# Fitting an antibody to an arginine-rich helical patch

Arginine poses two chemical problems at once: its tip carries a positive charge, while its long stem is greasy. This site, on a STAS domain-containing protein from Actinoplanes, mixes arginines with hydrophobic residues along a mostly helical surface. Our binder, an antibody Fv, has to accommodate both.

Target sequence: MAEHPSGIIVDLRDLNDLDAASTSMWLAASRAASLLRPPAQLVLSMPPTRRLASHLRRLGAVRFLPIYPTVEQARVAVASRLPPSGGG

Starting design: VH: QVQLVQSGAEVKKPGASVKVSCKASGYTFLDYVMHWVRQAPGQGLEWMGWIATFFGGTNYTQMFQGRVTMTRDTSISTAYMEVSRLRSDDTAVYYCAREQVNDDGTIYLDVWGKGTTVTVSS VL: QSALTQPPSASGSPGQSVTISCTGTSSDVGKYQPVSWYQQHPGKAPKLMIYEDSKRASGVPDRFSGSKSGNTASLTVSGLQAEDEADYYCSSSENNVNLVFGGGTKLTVL

Predicted starting complex, target first:
């Protein structure tokens, strides 16, 4: 029995997504991760100014799919269950 | 121009339900969360909840759990808020308001409807 | 749930400055979460004036300014004009997604 939560951190700093076209894919990936046994939390890392990040925030998606500015911040949050820094 | 156009005033008896509409124009309806806020006569603003228009997911303040339903019709860019089992203290102006969010995740309400007066009296 | 406390009234004469306070009663509402301010004239919908503690919404005159220190946010209206007579509400979020409003301050221009 694992005592630590599972987290999947995806580093998106090199993703070219000018129109946030990958939005539906990331939402589907988040759902798929939550259905794993044991469940995993999908977490995205990208600069907060990216169109994808802005779009996901506007949709209210950060309520289910946390976004952190850096991979290191994401690692800290997954290890300690901290809320996204872009959330506050 | 970004607008939220709400349905007209309603007069209801205790025990009835009311459904208020809020039609969005001038922006992509599915891209923004919608909030509902009410204001009883002479009172302050009271947050009721939100609907994430893309997902259809909702969250309501504890006071309204079980009595409020927020929905939307994406084909006509319209949000709805329904209060059931109305009481006289539900008499208020009901506002829809669009959530805005900044890069740091801060939320606020940047565009408001003009309000819908709901009067509950016997 | 946390509350935001505002004075029920404030007043000033034309040309003066008035400051309206907004104090959070918990460790994270109003202290660590950004505060926004709304103006409401009688019979009208609220209008966003300030967001992220100190940023003015589009079209808001620079005589409206916001600041925050600790768990107290402040809205300052300088060069007070008759049209500034209105109710003012602060707001903050709980957990970034749920909103709380202060009780409102009625600003009277004497």
């Amino acid at each position: 029995m694992a005592e630590h939560p599972s987290g999947i951190i995806v580093d998106l700093r090199d993703l070219n997504d000018l129109d946030a076209a990958s939005t539906s894919m990331w939402l589907a990936a988040s759902r798929a991760a939550s259905l794993l046994r044991p469940p995993a939390q999908l977490v995205l890392s990208m600069p907060p100014t990216r169109r994808l990040a802005s779009h996901l925030r506007r949709l209210g998606a950060v309520r289910f799919l946390p976004i952190y500015p850096t991979v290191e911040q994401a690692r800290v949050a997954v290890a300690s269950r901290l809320p996204p820094s872009g959330g506050g | 121009q970004v607008q939220l156009v709400q349905s007209g005033a309603e007069v209801k008896k205790p025990g009835a339900s009311v459904k208020v509409s809020c039609k969005a124009s001038g922006y992509t309806f599915l891209d923004y969360v919608m909030h509902w806020v009410r204001q009883a006569p002479g009172q302050g603003l009271e947050w009721m909840g939100w609907i994430a228009t893309f997902f259809g997911g909702t969250n309501y303040t504890q006071m309204f759990q079980g009595r409020v339903t927020m929905t939307r019709d994406t084909s006509i860019s319209t949000a709805y808020m329904e209060v059931s089992r109305l009481r006289s203290d539900d008499t208020a102006v009901y506002y829809c308001a669009r959530e805005q969010v900044n890069d740091d995740g801060t939320i606020y309400l940047d565009v408001w409807g003009k309000g819908t007066t709901v009067t509950v009296s016997s | 749930q946390s509350a935001l406390t505002q004075p029920p009234s404030a007043s000033g004469s034309p040309g003066q400055s008035v400051t309206i306070s907004c104090t959070g009663t918990s460790s994270d509402v109003g202290k660590y979460q950004p505060v926004s301010w709304y103006q409401q004239h009688p019979g009208k919908a609220p209008k966003l004036m300030i967001y992220e503690d100190s940023k003015r919404a589009s079209g808001v005159p620079d005589r409206f300014s916001g600041s925050k220190s600790g768990n107290t946010a402040s809205l300052t209206v300088s060069g007070l004009q008759a049209e500034d007579e209105a109710d003012y509400y602060c707001s903050s979020s709980e957990n970034n997604v749920n909103l709380v409003f202060g009780g409102g301050t009625k600003l009277t221009v004497l």

Numbering runs sequentially along each chain. Binder residues are labeled heavy or light, and the rest belong to the target. All structures and outcomes here are computer predictions, with no experiment to confirm them.

In the starting model, heavy Glu99 and Asp103 form salt bridges with Arg63 and Arg57, while heavy Phe54 and Phe55 cover a hydrophobic patch around Leu27. Each trial is compared with the parent sequence, the best design up to that point.

## Trial 1: heavy Y32M, F55M, D103N and D104P

The modeled complex suggests that these swaps loosen binding sharply. In the parent, heavy Tyr32 rests against Arg58, Phe55 against Leu27, Ala61 and Phe64, and Asp103 pairs with Arg57. Heavy Asp104 only grazes the target's tail. The variant cannot be placed reliably. Losing aromatic rings and negative charge while stiffening CDR-H3 could all contribute.

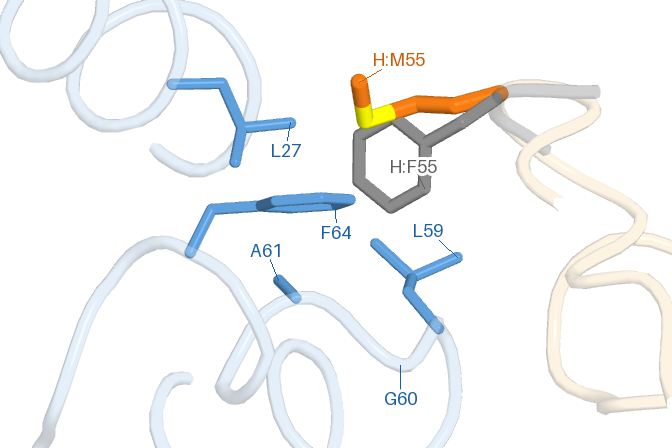
Heavy F55M laid onto the parent's pose near Leu27, Ala61 and Phe64, with the old side chain gray, the new one orange and target residues blue. In every panel, a dashed line is a polar contact in that particular model; some don't hold up in repeat predictions, and the text doesn't count them.

## Trial 2: heavy D31N and G105V

Think of this pair as a large downgrade to predicted binding. Heavy Asp31 starts with a hydrogen bond to His55, while heavy Gly105 brushes Arg57 and the tail. One swap removes a charge and the other adds a branched side chain to CDR-H3. With no dependable model of the variant, neither can be singled out.

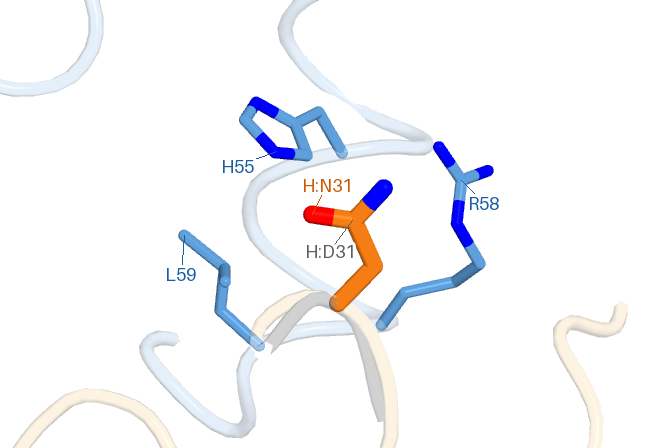
Heavy D31N laid onto the parent's pose beside His55, Arg58 and Leu59.

## Trial 3: heavy G105S

This single swap makes predicted binding much weaker, leaving the binding position uncertain. Heavy Gly105 has only faint contact with Arg57, Gly86 and Gly87, so the contacts do not explain the loss. One possibility is that serine alters the shape of this particular parent's loop.

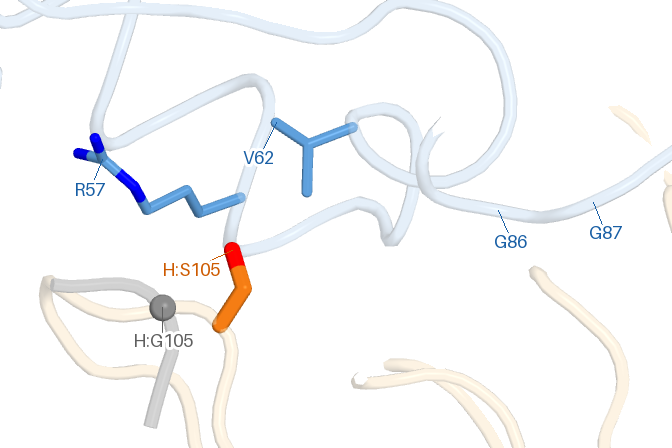
Heavy G105S near Arg57, Val62, Gly86 and Gly87.

## Trial 4: heavy D104Y and G105W

The model suggests that these swaps greatly loosen binding. Both original residues skim the glycine-rich tail, and heavy Gly105 also brushes Arg57. Large rings offer more surface, but no convincing complex emerges. They may disturb the neighboring heavy Asp103 and its salt bridge.

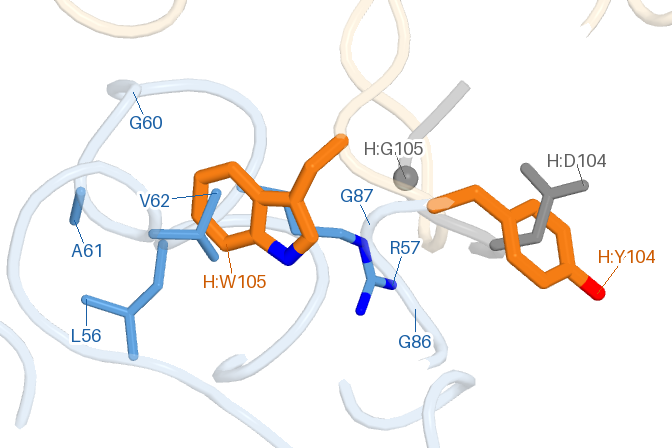
Heavy D104Y and G105W laid onto the parent's pose near Arg57, Val62 and Gly86.

## Trial 5: heavy G105R

Think of this swap as a steep downgrade to modeled binding. A glycine at the edge of Arg57 becomes a long, positive side chain, and the variant finds no reliable fit. Repulsion is conceivable, but uncharged serine fares badly too, so a disturbed loop is the simpler inference.

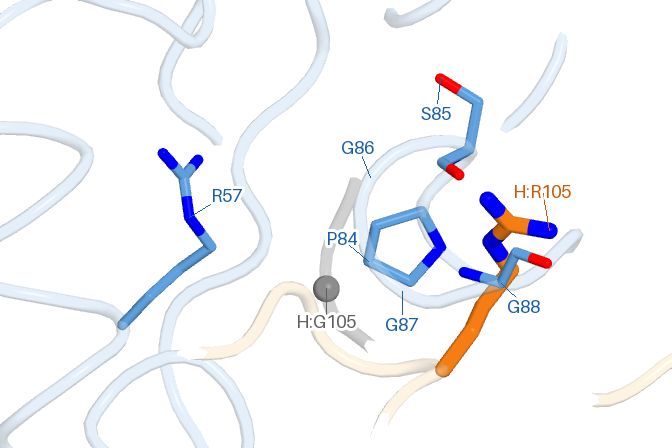
Heavy G105R laid onto the parent's pose near Arg57 and the tail from Pro84 to Gly88.

## Trial 6: heavy E99N and V101I

These swaps make computed binding far weaker. In the parent, heavy Glu99 pairs with Arg63 and heavy Val101 lies against Arg57 and Arg58. The new contacts cannot be resolved. Neutral asparagine cannot form a salt bridge, a likelier culprit than isoleucine's extra carbon, though the two are not tested apart.

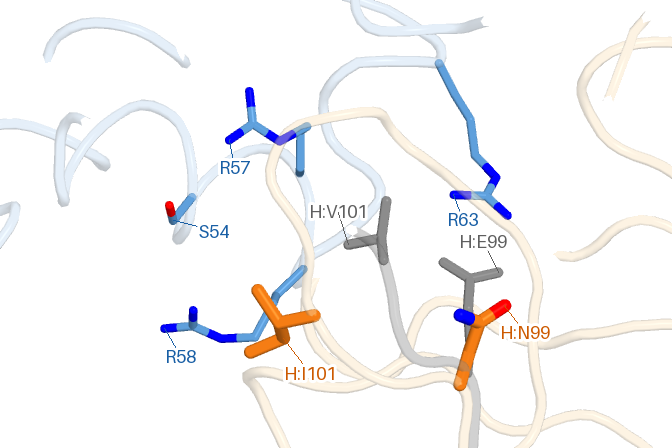
Heavy V101I and E99N laid onto the parent's pose near Arg57, Arg58 and Arg63.

## Trial 7: light V97Y

The modeled complex suggests that this swap tightens binding. Light Val97, in CDR-L3, contacts Arg63, and tyrosine keeps that contact while reaching Val62. A broad ring suits both an arginine and a hydrophobic neighbor, so the added coverage probably explains the gain. Light V97Y joins the parent sequence.

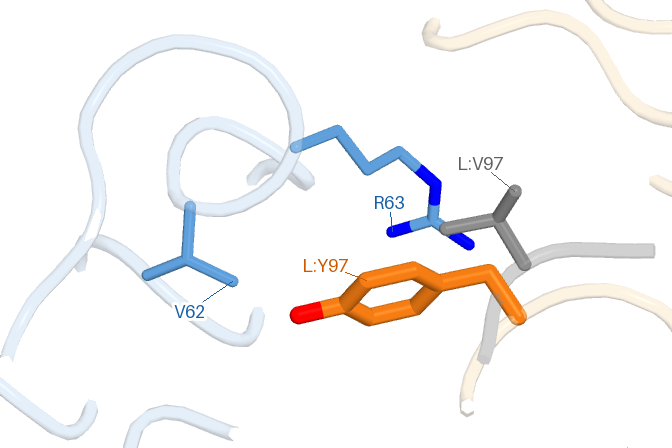
Light V97Y beside Val62 and Arg63.

## Trial 8: heavy F54H, V101I and Y108W, light V29I

Think of this set as an upgrade to predicted binding. In the current parent, heavy Val101 contacts only Arg57, whereas isoleucine spans Arg57 and Arg58, plausibly by covering their stems. Heavy His54 keeps phenylalanine's contact with Leu59 but gives up Leu27. Heavy position 108 and light position 29 have no lasting target contact before or after. No swap earns the credit alone, and all four carry forward.

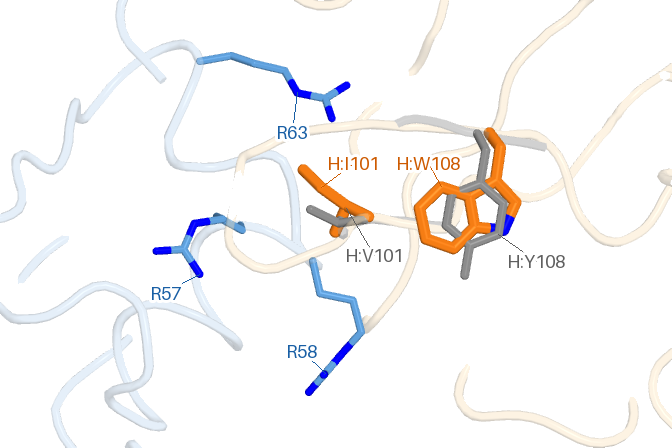
Heavy V101I and Y108W with Arg57, Arg58 and Arg63.

## Trial 9: light N95E

This swap leaves predicted binding about the same. An added acid might seem attractive against so many arginines, but neither light Asn95 nor its replacement engages the target consistently. Charge presumably needs a partner within reach, and the parent stays.

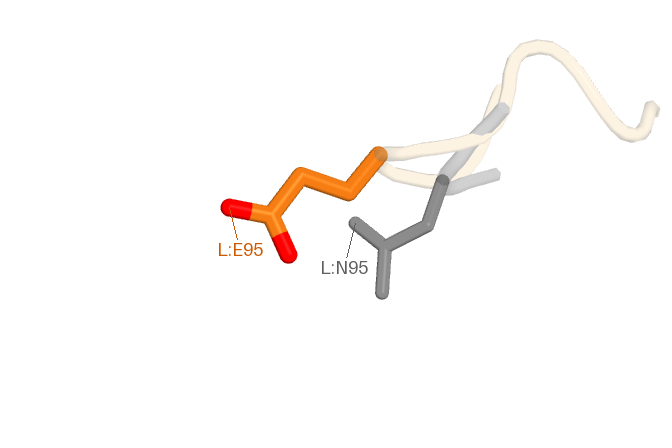
Light N95E, with no target residue close enough to draw.

## Trial 10: heavy D31T, W50N, F55W and D103Q

The model suggests that this combination loosens binding drastically. In the parent, heavy Trp50 contacts Arg63 and Phe64, Phe55 covers Gly60, Ala61 and Phe64, and Asp103 bonds to Ser54 and Arg57. Heavy Asp31 is only marginally involved. The variant has no trustworthy placement, perhaps because it removes one ring, enlarges another and neutralizes Arg57's partner all at once.

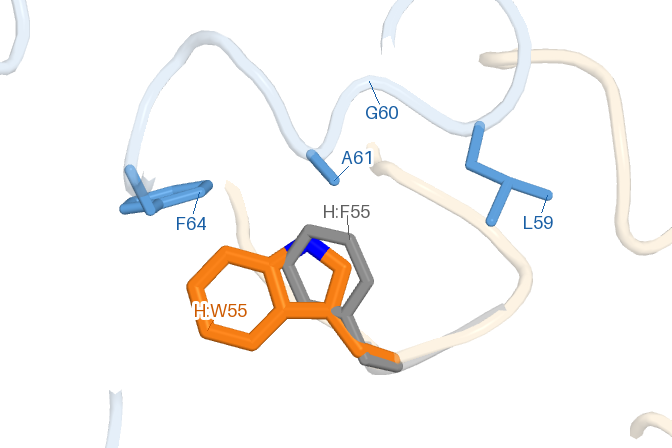
Heavy F55W laid onto the parent's pose near Leu59, Gly60, Ala61 and Phe64.

## Trial 11: light Y97N

Think of this swap as a downgrade to modeled binding. Asparagine stays against Arg63 and even gains a hydrogen bond to it, but loses tyrosine's contact with Val62. The ring's broad surface seems worth more here than an extra polar bond, so light Tyr97 remains.

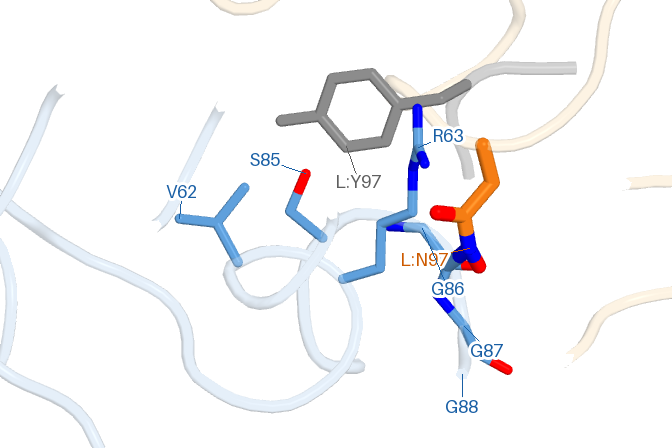
Light Y97N near Val62, Arg63 and the target's tail.

## Trial 12: heavy L30F and D31N

This pair makes no real difference to predicted binding. Heavy position 30 just grazes Leu59 with either side chain. Heavy Asn31 settles against Leu59, where aspartate only brushes it along with His55 and Arg58, but light Tyr97 loses Val62. Gain and loss may cancel, and the parent stays. This tolerance also points suspicion toward heavy G105V in trial 2, although the parents differ.

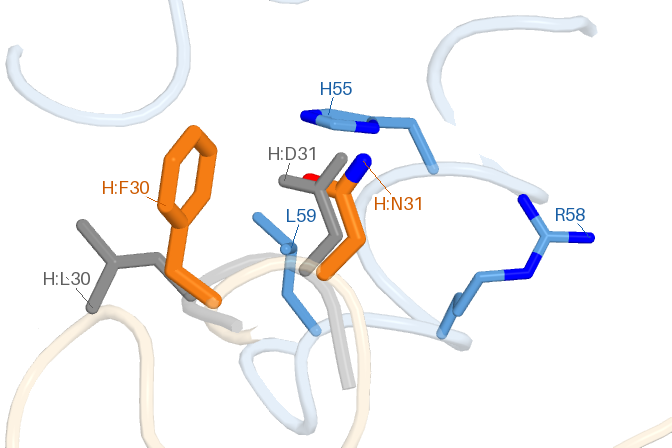
Heavy D31N and L30F beside His55, Arg58 and Leu59.

## Trial 13: heavy T53P and light S93Q

The modeled complex suggests that these swaps tighten binding. Neither position holds a contact with the target before or after, so direct contacts do not explain it. Proline might steady CDR-H2 just ahead of heavy His54 and Phe55, but the light swap could equally be responsible. Both enter the parent sequence.

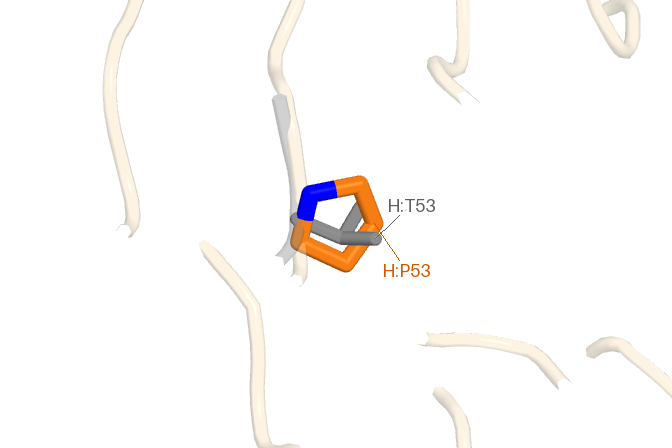
Heavy T53P, with no target residue near enough to show.

## Trial 14: heavy D31S, Y32Q and N102I, light Y97H

Think of this set as a major downgrade to predicted binding. Heavy Ser31 loses aspartate's hydrogen bond to His55 and its backbone bond to Leu59. Heavy Gln32 keeps the Arg58 contact, and position 102 still only skims Arg57. Light His97 meets Gly60 instead of Val62 and Arg63.

The changes spread. Heavy Glu99 loses its salt bridge to Arg63, heavy Val33 also leaves Arg63, and heavy Phe55 leaves Leu59. New hydrogen bonds, from heavy Asn59 to Arg63 and heavy Asp103 to Ser54, apparently cannot compensate.

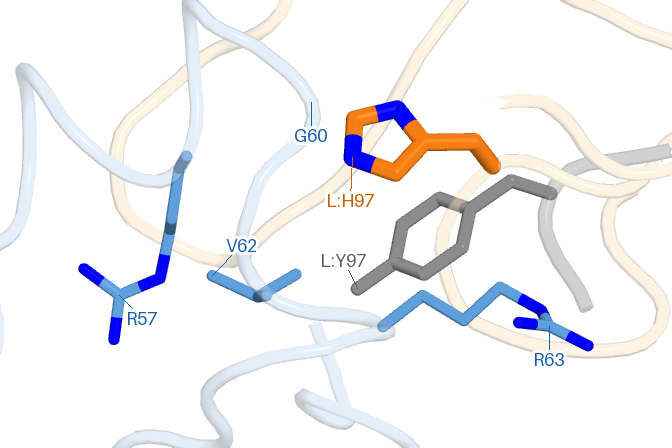
Light Y97H near Arg57, Gly60, Val62 and Arg63.

## Trial 15: heavy D31S, Y32D, V33I and D103S

These swaps make computed binding much weaker, with no credible arrangement of the complex. In the parent, heavy Asp31 bonds to His55 and Leu59, Tyr32 lies against Arg58, and Val33 against Arg63. Heavy Asp103 touches Pro48 and pairs with Arg57. Rewriting this stretch of CDR-H1 while removing that salt bridge probably strips away too much support.

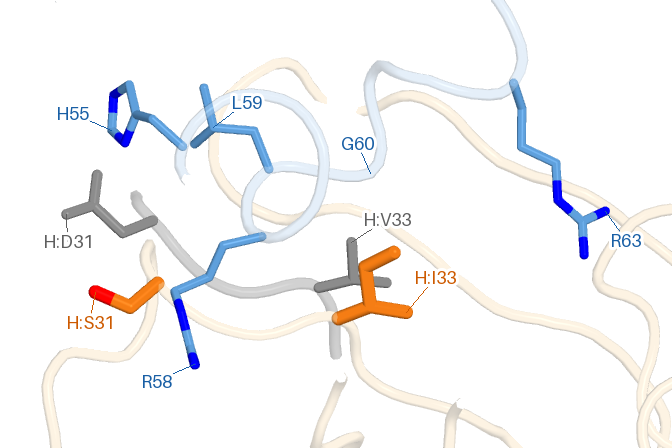
Heavy V33I and D31S near His55, Arg58, Leu59 and Arg63.

## Trial 16: heavy A52N, H54Y and I101V, light A57P

The model suggests that this combination loosens binding severely. In the parent, heavy Ala52 brushes Leu59, His54 rests on it, and Ile101 spans Arg57 and Arg58. Light Ala57 has no sustained target contact. The variant cannot be positioned with confidence. Crowding near Leu59 is possible, but earlier parents accept both a phenylalanine at heavy 54 and a valine at heavy 101, so the cause stays open.

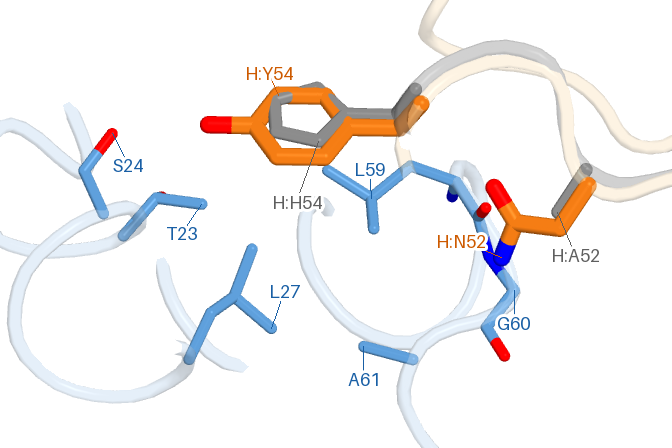
Heavy H54Y and A52N laid onto the parent's pose near Leu27, Leu59 and Ala61.

## Trial 17: heavy G105N

Think of this swap as neutral for predicted binding. Like glycine, asparagine grazes Arg57, and it adds a faint touch on Val62. The parent stays, but glycine is evidently not essential. Asparagine can adopt some of glycine's unusual backbone angles, which might set it apart from serine, valine, tryptophan and arginine. The newer parent may also be more forgiving.

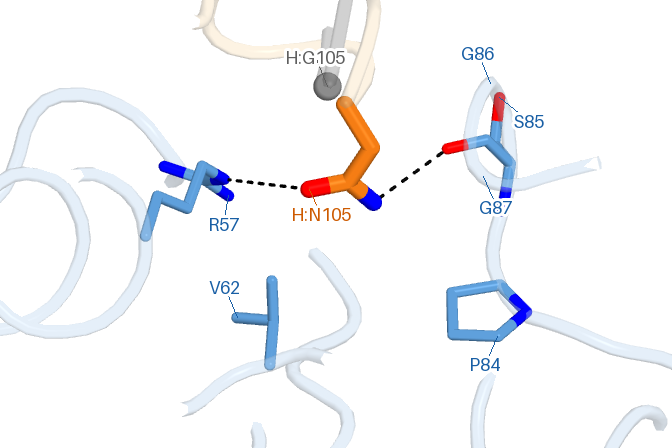
Heavy G105N near Arg57, Val62 and the target's tail.

## Trial 18: heavy L30F and D31R

This pair makes predicted binding weaker. Heavy Phe30, like leucine, only skims Leu59. Heavy Arg31 lies against Leu59 but loses aspartate's hydrogen bonds to His55 and the Leu59 backbone, while heavy Phe55 slips off Leu59. Since heavy L30F is tolerated alongside asparagine on an earlier parent, the bulky positive arginine is the likelier problem.

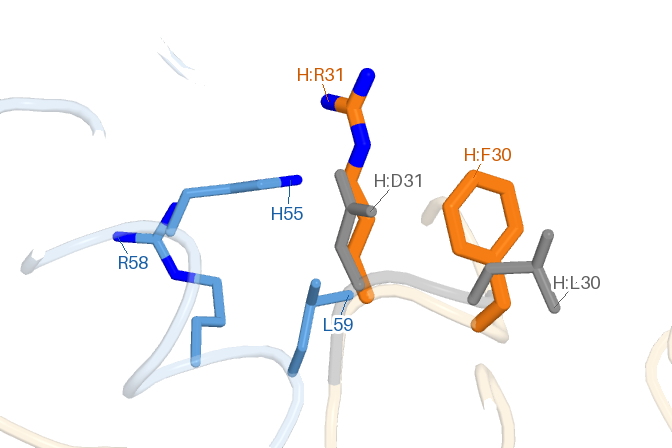
Heavy D31R and L30F beside His55, Arg58 and Leu59.

## The resulting design

The best design comes from trial 13 and carries heavy T53P, F54H, V101I and Y108W with light V29I, S93Q and V97Y. Its predicted binding is far better than the starting design's, though confidence in the modeled interface is only moderate.

Final design: VH: QVQLVQSGAEVKKPGASVKVSCKASGYTFLDYVMHWVRQAPGQGLEWMGWIAPHFGGTNYTQMFQGRVTMTRDTSISTAYMEVSRLRSDDTAVYYCAREQINDDGTIWLDVWGKGTTVTVSS VL: QSALTQPPSASGSPGQSVTISCTGTSSDIGKYQPVSWYQQHPGKAPKLMIYEDSKRASGVPDRFSGSKSGNTASLTVSGLQAEDEADYYCSSQENNYNLVFGGGTKLTVL

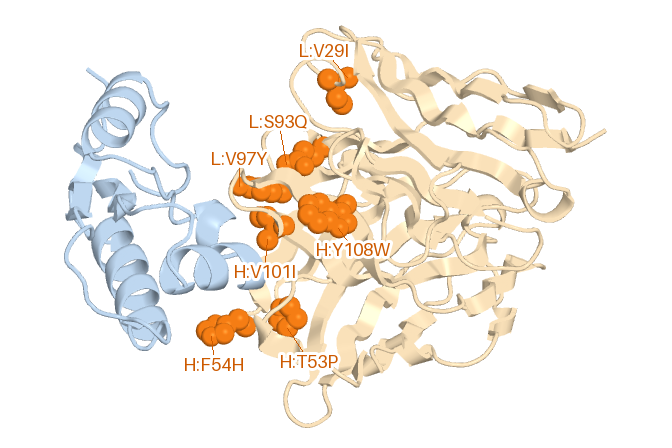
The whole final complex, with the target pale blue, the binder pale orange and side chains that differ from the start as orange spheres.

## What this target wants

The predictions favor meeting the arginines with both charge and surface. Acids at heavy 99 and 103 pair with Arg63 and Arg57, and every variant lacking either fares far worse, though always alongside other swaps. Heavy Ile101 and Tyr32 supply nonpolar and aromatic cover along Arg57 and Arg58, while heavy Val33 and Trp50 flank Arg63. The clearest individual preference is for tyrosine at light 97, spanning Val62 and Arg63.

Around Leu59, the favored design uses rings, with heavy His54 on the leucine and heavy Phe55 extending to Gly60, Ala61 and Phe64. Heavy Asp31 hydrogen-bonds to His55 and the Leu59 backbone, and asparagine appears tolerable there.

The models argue against neutralizing the paired acids, shrinking light Tyr97 to a small polar residue, or putting arginine at heavy 31. At heavy 105 they favor keeping glycine, with asparagine the only replacement tried that holds up.